# A minibinder on the strands of a Devosia Tat pathway signal sequence domain protein

The starting design was a 63-residue minibinder that laid its third strand alongside a strand of the target and rested its helix on the neighbouring surface. The target was a Tat pathway signal sequence domain protein from Devosia, or possibly a single domain of it. Binding was never measured, and every structure and outcome described here came from computational prediction.

Target sequence: MHRLAYAATIALASLMPAAAQDTAAGKLHIELNNAQTIDGACQLTFVMLNKTGTTIEKSAYNMAVVNTDQQVATLITFEFRPLVPGQTKVQQFALPGLACEAIAGLLINDFTTCDTAEGPSPLCETAIEQSTATPIAFPWNLAID

Starting design: GYEALVGTYKDKDGYNVVEVSFKKPSDEEWTPIAVDADSLDDEDEIAEKAALAEKIWLHLQAQ

Modelled complex:
Amino acid sequence: MHRLAYAATIALASLMPAAAQDTAAGKLHIELNNAQTIDGACQLTFVMLNKTGTTIEKSAYNMAVVNTDQQVATLITFEFRPLVPGQTKVQQFALPGLACEAIAGLLINDFTTCDTAEGPSPLCETAIEQSTATPIAFPWNLAID
Amino acid sequence: GYEALVGTYKDKDGYNVVEVSFKKPSDEEWTPIAVDADSLDDEDEIAEKAALAEKIWLHLQAQ
């Protein structure tokens, strides 16, 4: 929300937009929106909405892929392209050799990169809000720190 | 009813993007949804990514 004033009046212009949604502001929303097996690879669709007020130039998360036997099948780092405030970003990843039906969960272990327009930041963990619209669970690993 | 405008571009890192902006009559501003694409020269892929953007936009409206 890019045009708000300040001090928050520093944040220009924008906006107390309807005011009704102020408590939702400030989050990085990441939804696991779809999972579809294509030619033996699980294609994952992530939908991301950056409401943190700053551009996230690069973010990457290490995730454990947990199978239906509750074992970690692999660890994958998912690197997201720039997330501009107010834009909904859709990014798809393929997991070769793994059917979506064999995946019970994607557990976020930690972010490995979180570079904002203002430099490195913990924002990728502190502002994240995950959801899933699939049978695959998408929890954050309960913090080891 | 809503309007949708499809555009394509390369982002600052050179990745291909299909971006669809949506607006209901009641909205004050357009809502952009940006989808990664492998190619911007394949009309079938652009249509597929635009359809994905629309499906996602409708899903978000239903939230």
């Amino acid at each position: 929300m890019h045009r708000l004033a300040y001090a928050a009046t520093i944040a220009l212009a924008s906006l107390m937009p309807a005011a009704a949604q102020d408590t939702a502001a400030g989050k990085l929303h990441i939804e696991l929106n779809n999972a579809q097996t294509i030619d033996g690879a699980c294609q994952l669709t992530f939908v991301m909405l950056n409401k943190t007020g700053t551009t996230i130039e690069k973010s990457a998360y290490n995730m454990a892929v947990v199978n239906t036997d509750q074992q970690v099948a692999t660890l994958i780092t998912f690197e997201f392209r720039p997330l501009v405030p107010g834009q909904t970003k859709v990014q798809q990843f393929a997991l070769p050799g793994l059917a979506c039906e064999a995946i019970a969960g994607l557990l976020i272990n930690d972010f490995t990169t979180c570079d904002t327009a203002e430099g490195p930041s913990p924002l990728c963990e502190t502002a994240i809000e995950q959801s899933t619209a699939t049978p695959i669970a998408f929890p954050w690993n309960l913090a080891i720190d | 009813g809503y309007e949708a405008l499809v555009g394509t571009y390369k982002d600052k890192d050179g990745y291909n993007v299909v971006e669809v902006s949506f607006k209901k009559p009641s909205d004050e501003e357009w809502t952009p949804i940006a989808v990664d694409a492998d190619s911007l020269d394949d009309e079938d892929e652009i249509a597929e990514k635009a359809a994905l953007a629309e499906k996602i936009w409708l899903h978000l409206q239903a939230q």

In strand 3 of the binder, Pro32, Ala34 and Asp36 formed backbone hydrogen bonds with the target's Thr88 and Val90, while Ile33 and Val35 packed against those same residues. Asp36 also made salt bridges to the target's Arg81 and Lys89, and the binder's Tyr15 lay against Arg81. Further out, the binder's Tyr9 and Glu19 hydrogen-bonded to Gln87, and its Lys12 paired with Glu57. From helix 1, Lys49 reached the target's Gln92, Ile56 covered Val47 and Val90, and His59 met Glu31.

Every mutation was made in the binder, and each mutant was built on, and compared with, the best design so far.

## The helix and the outlying loops

In silico, Ile56→Leu + Leu60→Glu lowered affinity for the target sharply, and the starting design was kept. Leu56 still covered the target's Val47 and Val90, but Glu60 gave up the light contact that leucine had made with Val47 and Thr88, and the binder's His59 lost its hold on Glu31. A charge beside a nonpolar patch, or a differently branched side chain within it, may have unsettled this end of the helix.

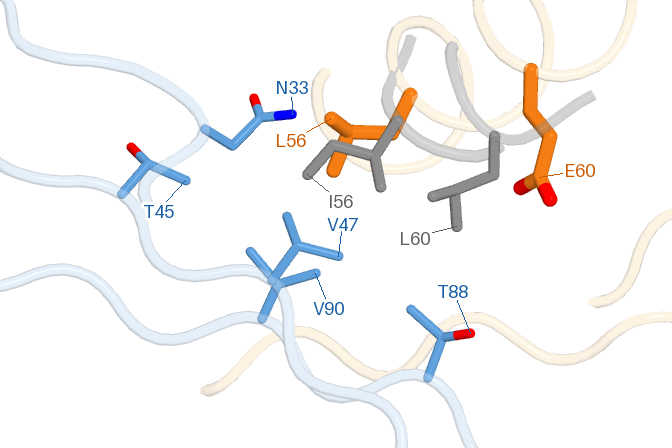
Ile56→Leu + Leu60→Glu near the target's Val47, Thr88 and Val90, with old side chains in gray, new ones in orange and target residues in blue. Here and below, any dashes link polar atoms that lie close in one sampled model; some don't hold up in repeat predictions, and the text doesn't count them.

Glu19→Gln + Glu29→Leu gave a predicted loss of affinity and was set aside. Gln19 preserved the hydrogen bond to the target's Gln87, position 29 had no lasting contact in either form, and the binder's Ala34 gained packing against Lys89. The contacts did not account for the loss.

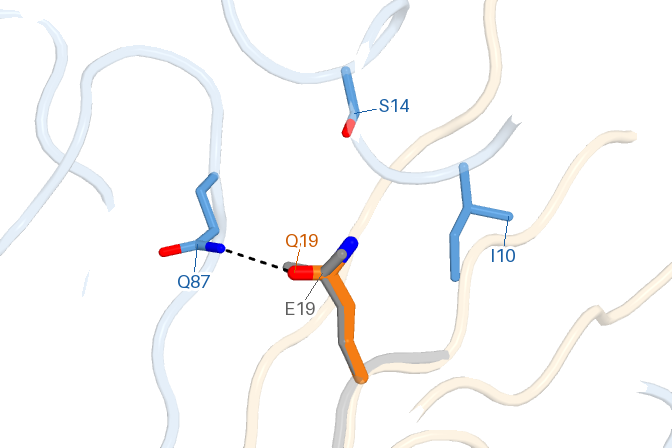
Glu19→Gln with the target's Ile10, Ser14 and Gln87, the old binder superimposed on the new pose.

Against the starting design, Lys12→Trp + Glu29→Leu lost on predicted affinity and was dropped. Lys12 had formed a salt bridge with the target's Glu57, whereas the tryptophan only grazed Thr55, so a large ring found little to lie against. Leu29 again made no steady contact, but as it was shared with the previous mutant, it may have contributed to both losses.

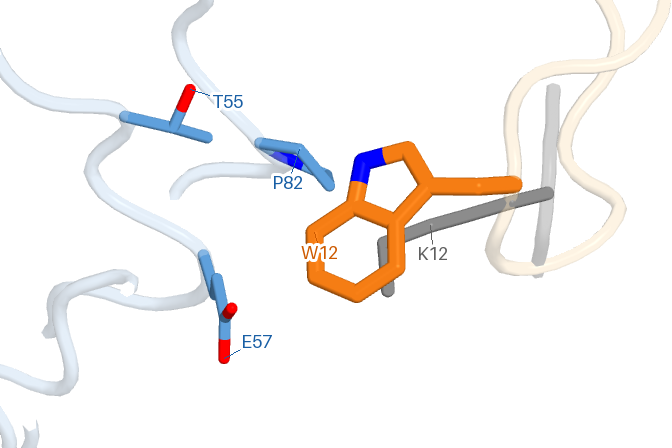
Lys12→Trp beside the target's Thr55, Glu57 and Pro82.

When Lys49→Gln + His59→Tyr was evaluated, the prediction was favorable, and this mutant became the best design so far. Gln49 surrendered the hydrogen bond to the target's Gln92, and the binder's Ala34 picked up packing against Lys89. Tyr59, like the histidine, both hydrogen-bonded to Glu31 and packed against it. A larger ring bearing a hydroxyl donor plausibly suited that carboxylate better, although the two mutations were not tested apart.

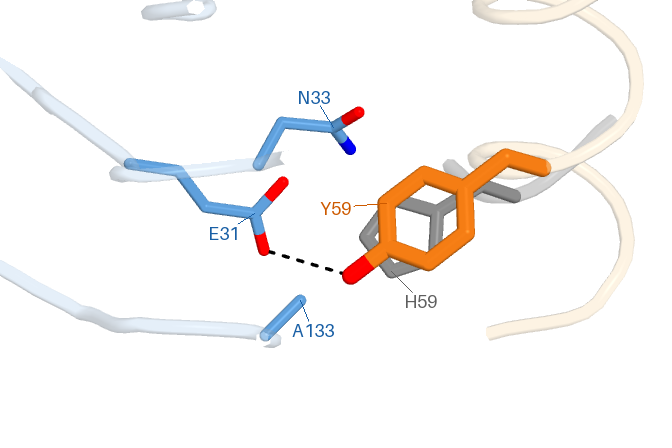
His59→Tyr among the target's Glu31, Asn33 and Ala133.

My reading of the prediction for Asp13→Leu + Gln49→Lys was a probable gain in affinity, and both mutations were carried forward. Asp13 had only brushed the target's Pro82, while Leu13 packed against Pro82 and Lys58. A proline ring and the hydrocarbon stem of a lysine are natural partners for leucine, which may explain the gain. The restored Lys49 came only lightly against Gln92.

Nearby, the binder's Asp11 settled onto Pro82, and Asp36 gained backbone hydrogen bonding with Val90 and packing against Gln91. In exchange, Pro32 lost its contact with Gln87 and its backbone bond to Thr88, and Ala34 left Lys89.

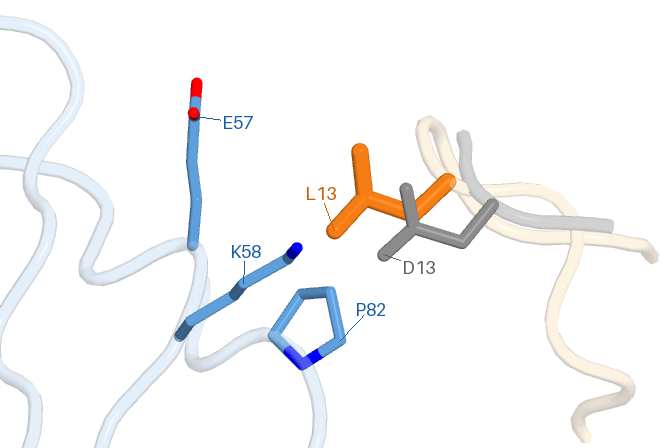
Asp13→Leu next to the target's Glu57, Lys58 and Pro82.

## The strands and their surroundings

With Asp36→Glu + Lys55→Glu, the modelled association with the target seemed to deteriorate, and the mutant was not retained. Glu36 kept the salt bridge to the target's Arg81 and the backbone bond to Val90, and added a hydrogen bond to Gln91, while Ala34 regained contact with Lys89. However, the salt bridge to Lys89 disappeared, as did a hydrogen bond from the backbone of the binder's Ala37 to Arg81. Position 55 had no steady contact before or after, so the extra methylene at 36 was the likelier cause.

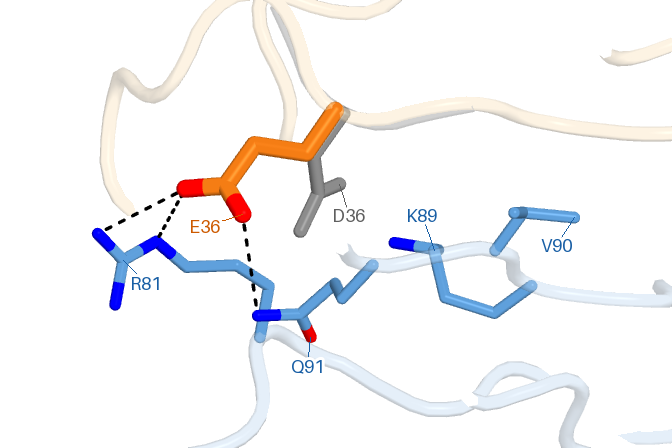
Asp36→Glu with the target's Arg81, Lys89, Val90 and Gln91.

In silico, Tyr15→Met + Pro32→Tyr reduced affinity greatly, and neither mutation was kept. Tyr15 had spanned the target's Arg81 and Pro82, but methionine reached only Arg81, and the Ala37 backbone bond to Arg81 was lost. Tyr32 made a backbone hydrogen bond with Thr88, which the proline had been touching only faintly. That bond was evidently insufficient, perhaps because a flexible chain could not replace the broad face of the ring at 15.

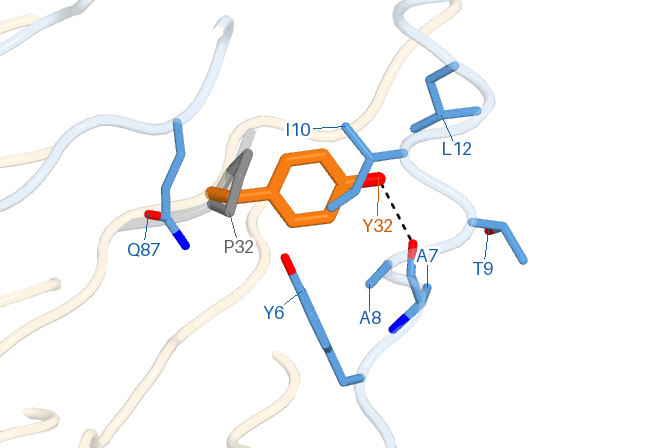
Pro32→Tyr near the target's Tyr6 to Ile10, Leu12 and Gln87, the old binder superimposed on the new pose.

Glu19→Asp + Leu52→Ala produced a large predicted loss of affinity and was discarded. Glu19 had by then only a marginal contact with the target's Gln87, and the shorter aspartate had none that lasted. Leu52 had packed against Val90 and Gln92, and alanine reached neither, although the binder's Ile56 gained contact with Asn33. Removing nonpolar bulk from the helix face seemed the more costly change.

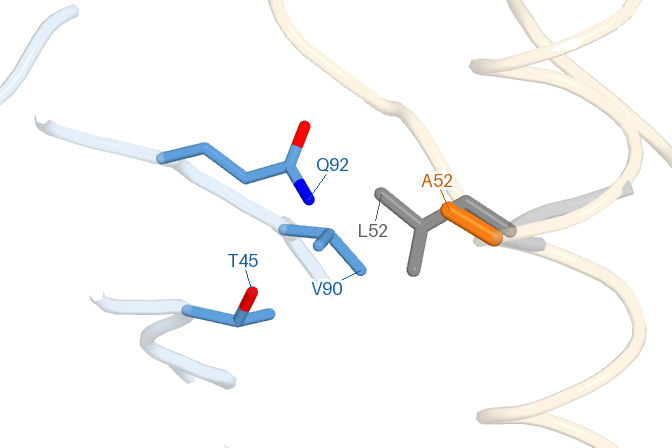
Leu52→Ala opposite the target's Thr45, Val90 and Gln92.

Against the best design so far, Tyr15→Glu + Asp36→Glu lost heavily on predicted affinity and went no further. Glu15 formed a salt bridge with the target's Arg81 but did not reach Pro82. Glu36 retained only glancing contacts, without the aspartate's salt bridges or its backbone bond to Val90. The binder's Ala37 also released Arg81, while Pro32 recovered its backbone bond with Thr88. The two carboxylates may have competed for one arginine, at the expense of the strand pairing.

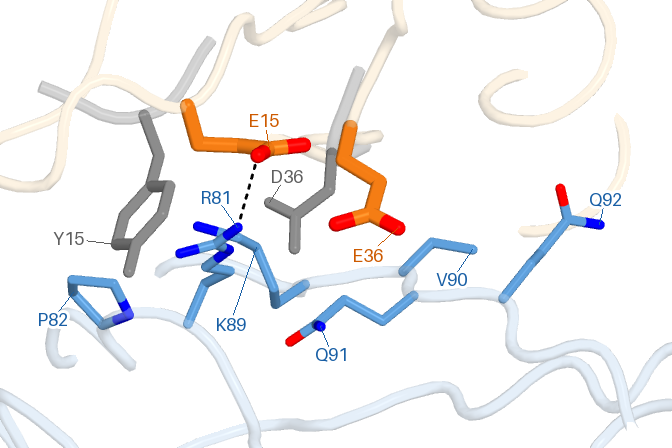
Tyr15→Glu + Asp36→Glu around the target's Arg81, Pro82 and Lys89 to Gln92.

Asp42→Asn + Trp57→Tyr was evaluated as neutral for predicted binding, and the best design so far stood. Neither position, one in a binder loop and the other in helix 1, had a steady contact with the target before or after, which fitted the result.

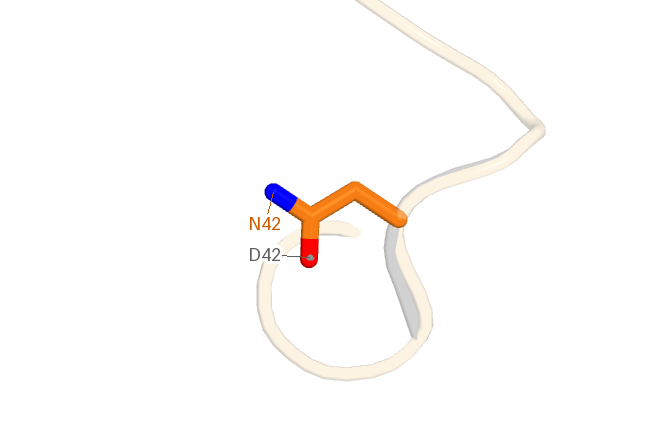
Asp42→Asn, the old binder superimposed on the new pose, with no target residue near enough to be drawn.

## The Arg81–Pro82 loop and the helix face

I read the prediction for Tyr15→Gln + Tyr59→Thr as a probable large loss of affinity, and the mutant was set aside. Gln15 scarcely reached the target's Arg81, and Thr59 hydrogen-bonded to Asn33 instead of engaging Glu31, which the binder's Gln63 took up. The pose shifted, with Asp11 leaving Pro82 and Asp36 losing its packing on Gln91 and backbone bonding with Val90. The two rings may together have held the binder in register.

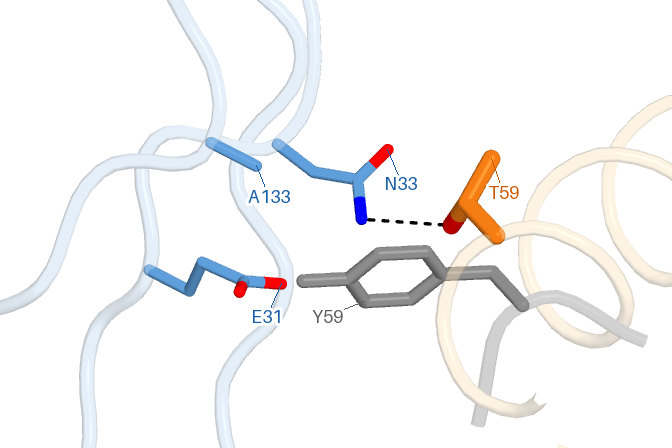
Tyr59→Thr among the target's Glu31, Asn33 and Ala133.

With Asp36→Phe + Lys49→Ala, the modelled association seemed to deteriorate severely, and the pair was not adopted. Phe36 packed against the target's Arg81, Pro82, Lys89 and Gln91 and kept the backbone bond to Val90, but it could form no salt bridges. Ala49 lost the faint contact with Gln92. The binder moved, bringing Ala34 onto Lys89 while breaking the contacts of Asp11 with Pro82 and Ala37 with Arg81. Wider packing apparently did not substitute for charge in this basic site.

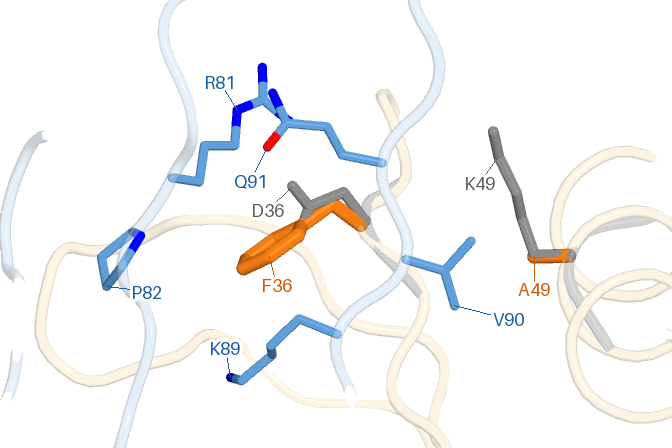
Asp36→Phe + Lys49→Ala with the target's Arg81, Pro82 and Lys89 to Gln91, the old binder superimposed on the new pose.

In silico, Asp36→Glu + Tyr59→His weakened affinity markedly and was dropped. Glu36 held only the target's Arg81, losing Lys89, Gln91 and the backbone bond to Val90, and the Ala37 bond to Arg81 again failed. His59 made the same kinds of contact with Glu31 as tyrosine had. The loss exceeded that of Asp36→Glu + Lys55→Glu, which was consistent with a preference for tyrosine at 59 without establishing it.

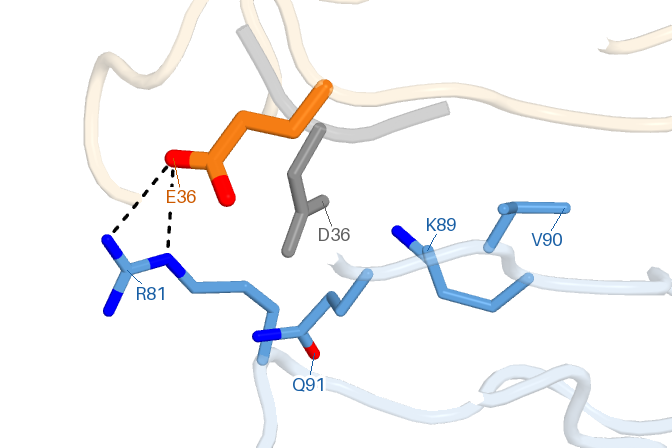
Asp36→Glu beside the target's Arg81, Lys89, Val90 and Gln91.

Asp36→Tyr + Ile56→Gln led to a large predicted loss of affinity and was discarded. No reliable pose emerged, so the new contacts could not be assessed. The mutant had removed both the carboxylate facing the target's Arg81 and Lys89 and the nonpolar cover over Val47 and Val90, and either could have been responsible.

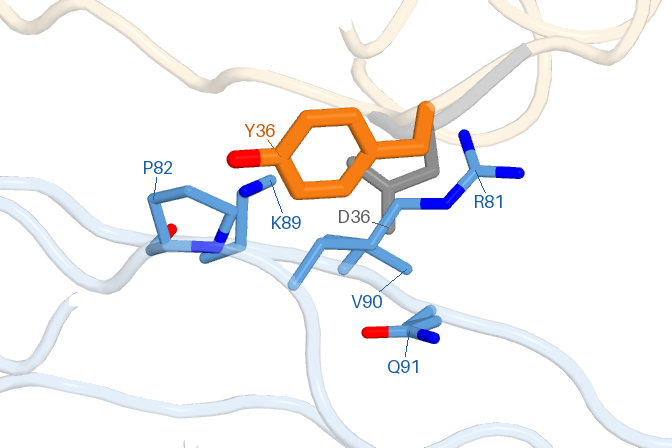
Asp36→Tyr near the target's Arg81, Pro82 and Lys89 to Gln91, the mutant superimposed on the earlier design's pose.

Against the best design so far, Lys12→Ile + Glu43→Asp won on predicted affinity and took its place. Ile12 gave up the salt bridge with the target's Glu57 and packed against Pro82, alongside the binder's Leu13 and Tyr15. Position 43 had no steady contact in either form, so the isoleucine was the likelier contributor, though it was not isolated. An exposed ion pair is often worth little, and a compact nonpolar side chain may have fitted against the proline where tryptophan had not.

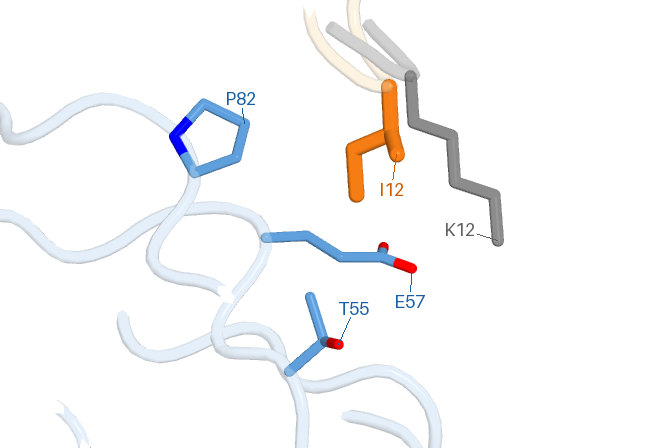
Lys12→Ile beside the target's Thr55, Glu57 and Pro82.

When Asp36→Leu + Ile56→Met was evaluated, the prediction was strongly unfavorable, and the mutant was not kept. Asp36 had been salt-bridged to the target's Arg81, and Ile56 had covered Val47 and Val90, but the replacements could not be placed with confidence. Leucine is close to aspartate in shape, so the missing charge was a plausible cause, although the more flexible Met56 may have shared in it.

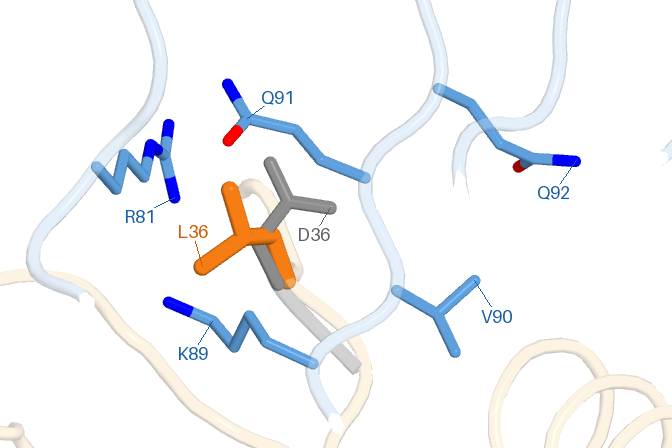
Asp36→Leu near the target's Arg81 and Lys89 to Gln92, the mutant superimposed on the earlier design's pose.

## The resulting design

The best design overall differed from the start by Lys12→Ile + Asp13→Leu + Glu43→Asp + His59→Tyr, position 49 having returned to lysine. It was predicted to bind far better than the starting design, with a confidently modelled interface.

Final design: GYEALVGTYKDILGYNVVEVSFKKPSDEEWTPIAVDADSLDDDDEIAEKAALAEKIWLYLQAQ

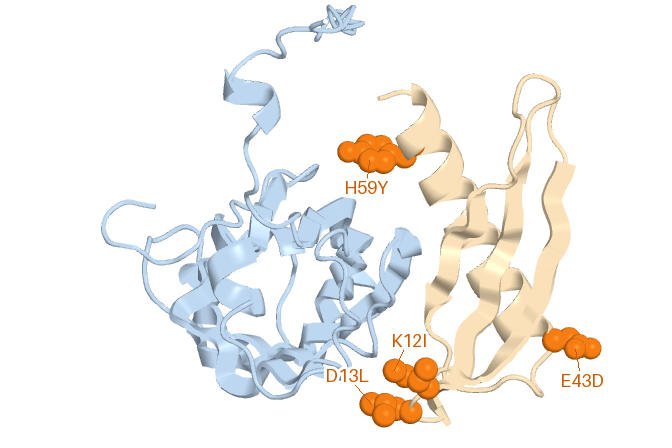
The final complex, with the target in pale blue, the binder in pale orange and the side chains that differ from the start as orange spheres.

## What the target asks of a binder

The predictions favored a binder strand paired with the target's Thr88 and Val90 through Ala34 and Asp36, with a short acidic side chain at 36 facing Arg81. Every mutant that replaced this aspartate fared worse, whether with glutamate, leucine or an aromatic residue, although each carried a second mutation. Around the target's Pro82, they favored aliphatic side chains at binder positions 12 and 13, and a tyrosine at 15 spanning Arg81 and Pro82.

On the helix, the preferred face had Leu52 and Ile56 over the target's Val90 and Val47, and Tyr59 offering a ring and a hydrogen bond to Glu31. Hydrogen bonds from Tyr9 to Gln87 and from Lys49 to Gln92 completed the rim, though the latter appeared dispensable. The changes to avoid, as judged from paired mutations, were loss of the ring at 15, smaller residues at 52 or 59, replacement of Ile56, a charge at 60, tryptophan at 12 and leucine at 29.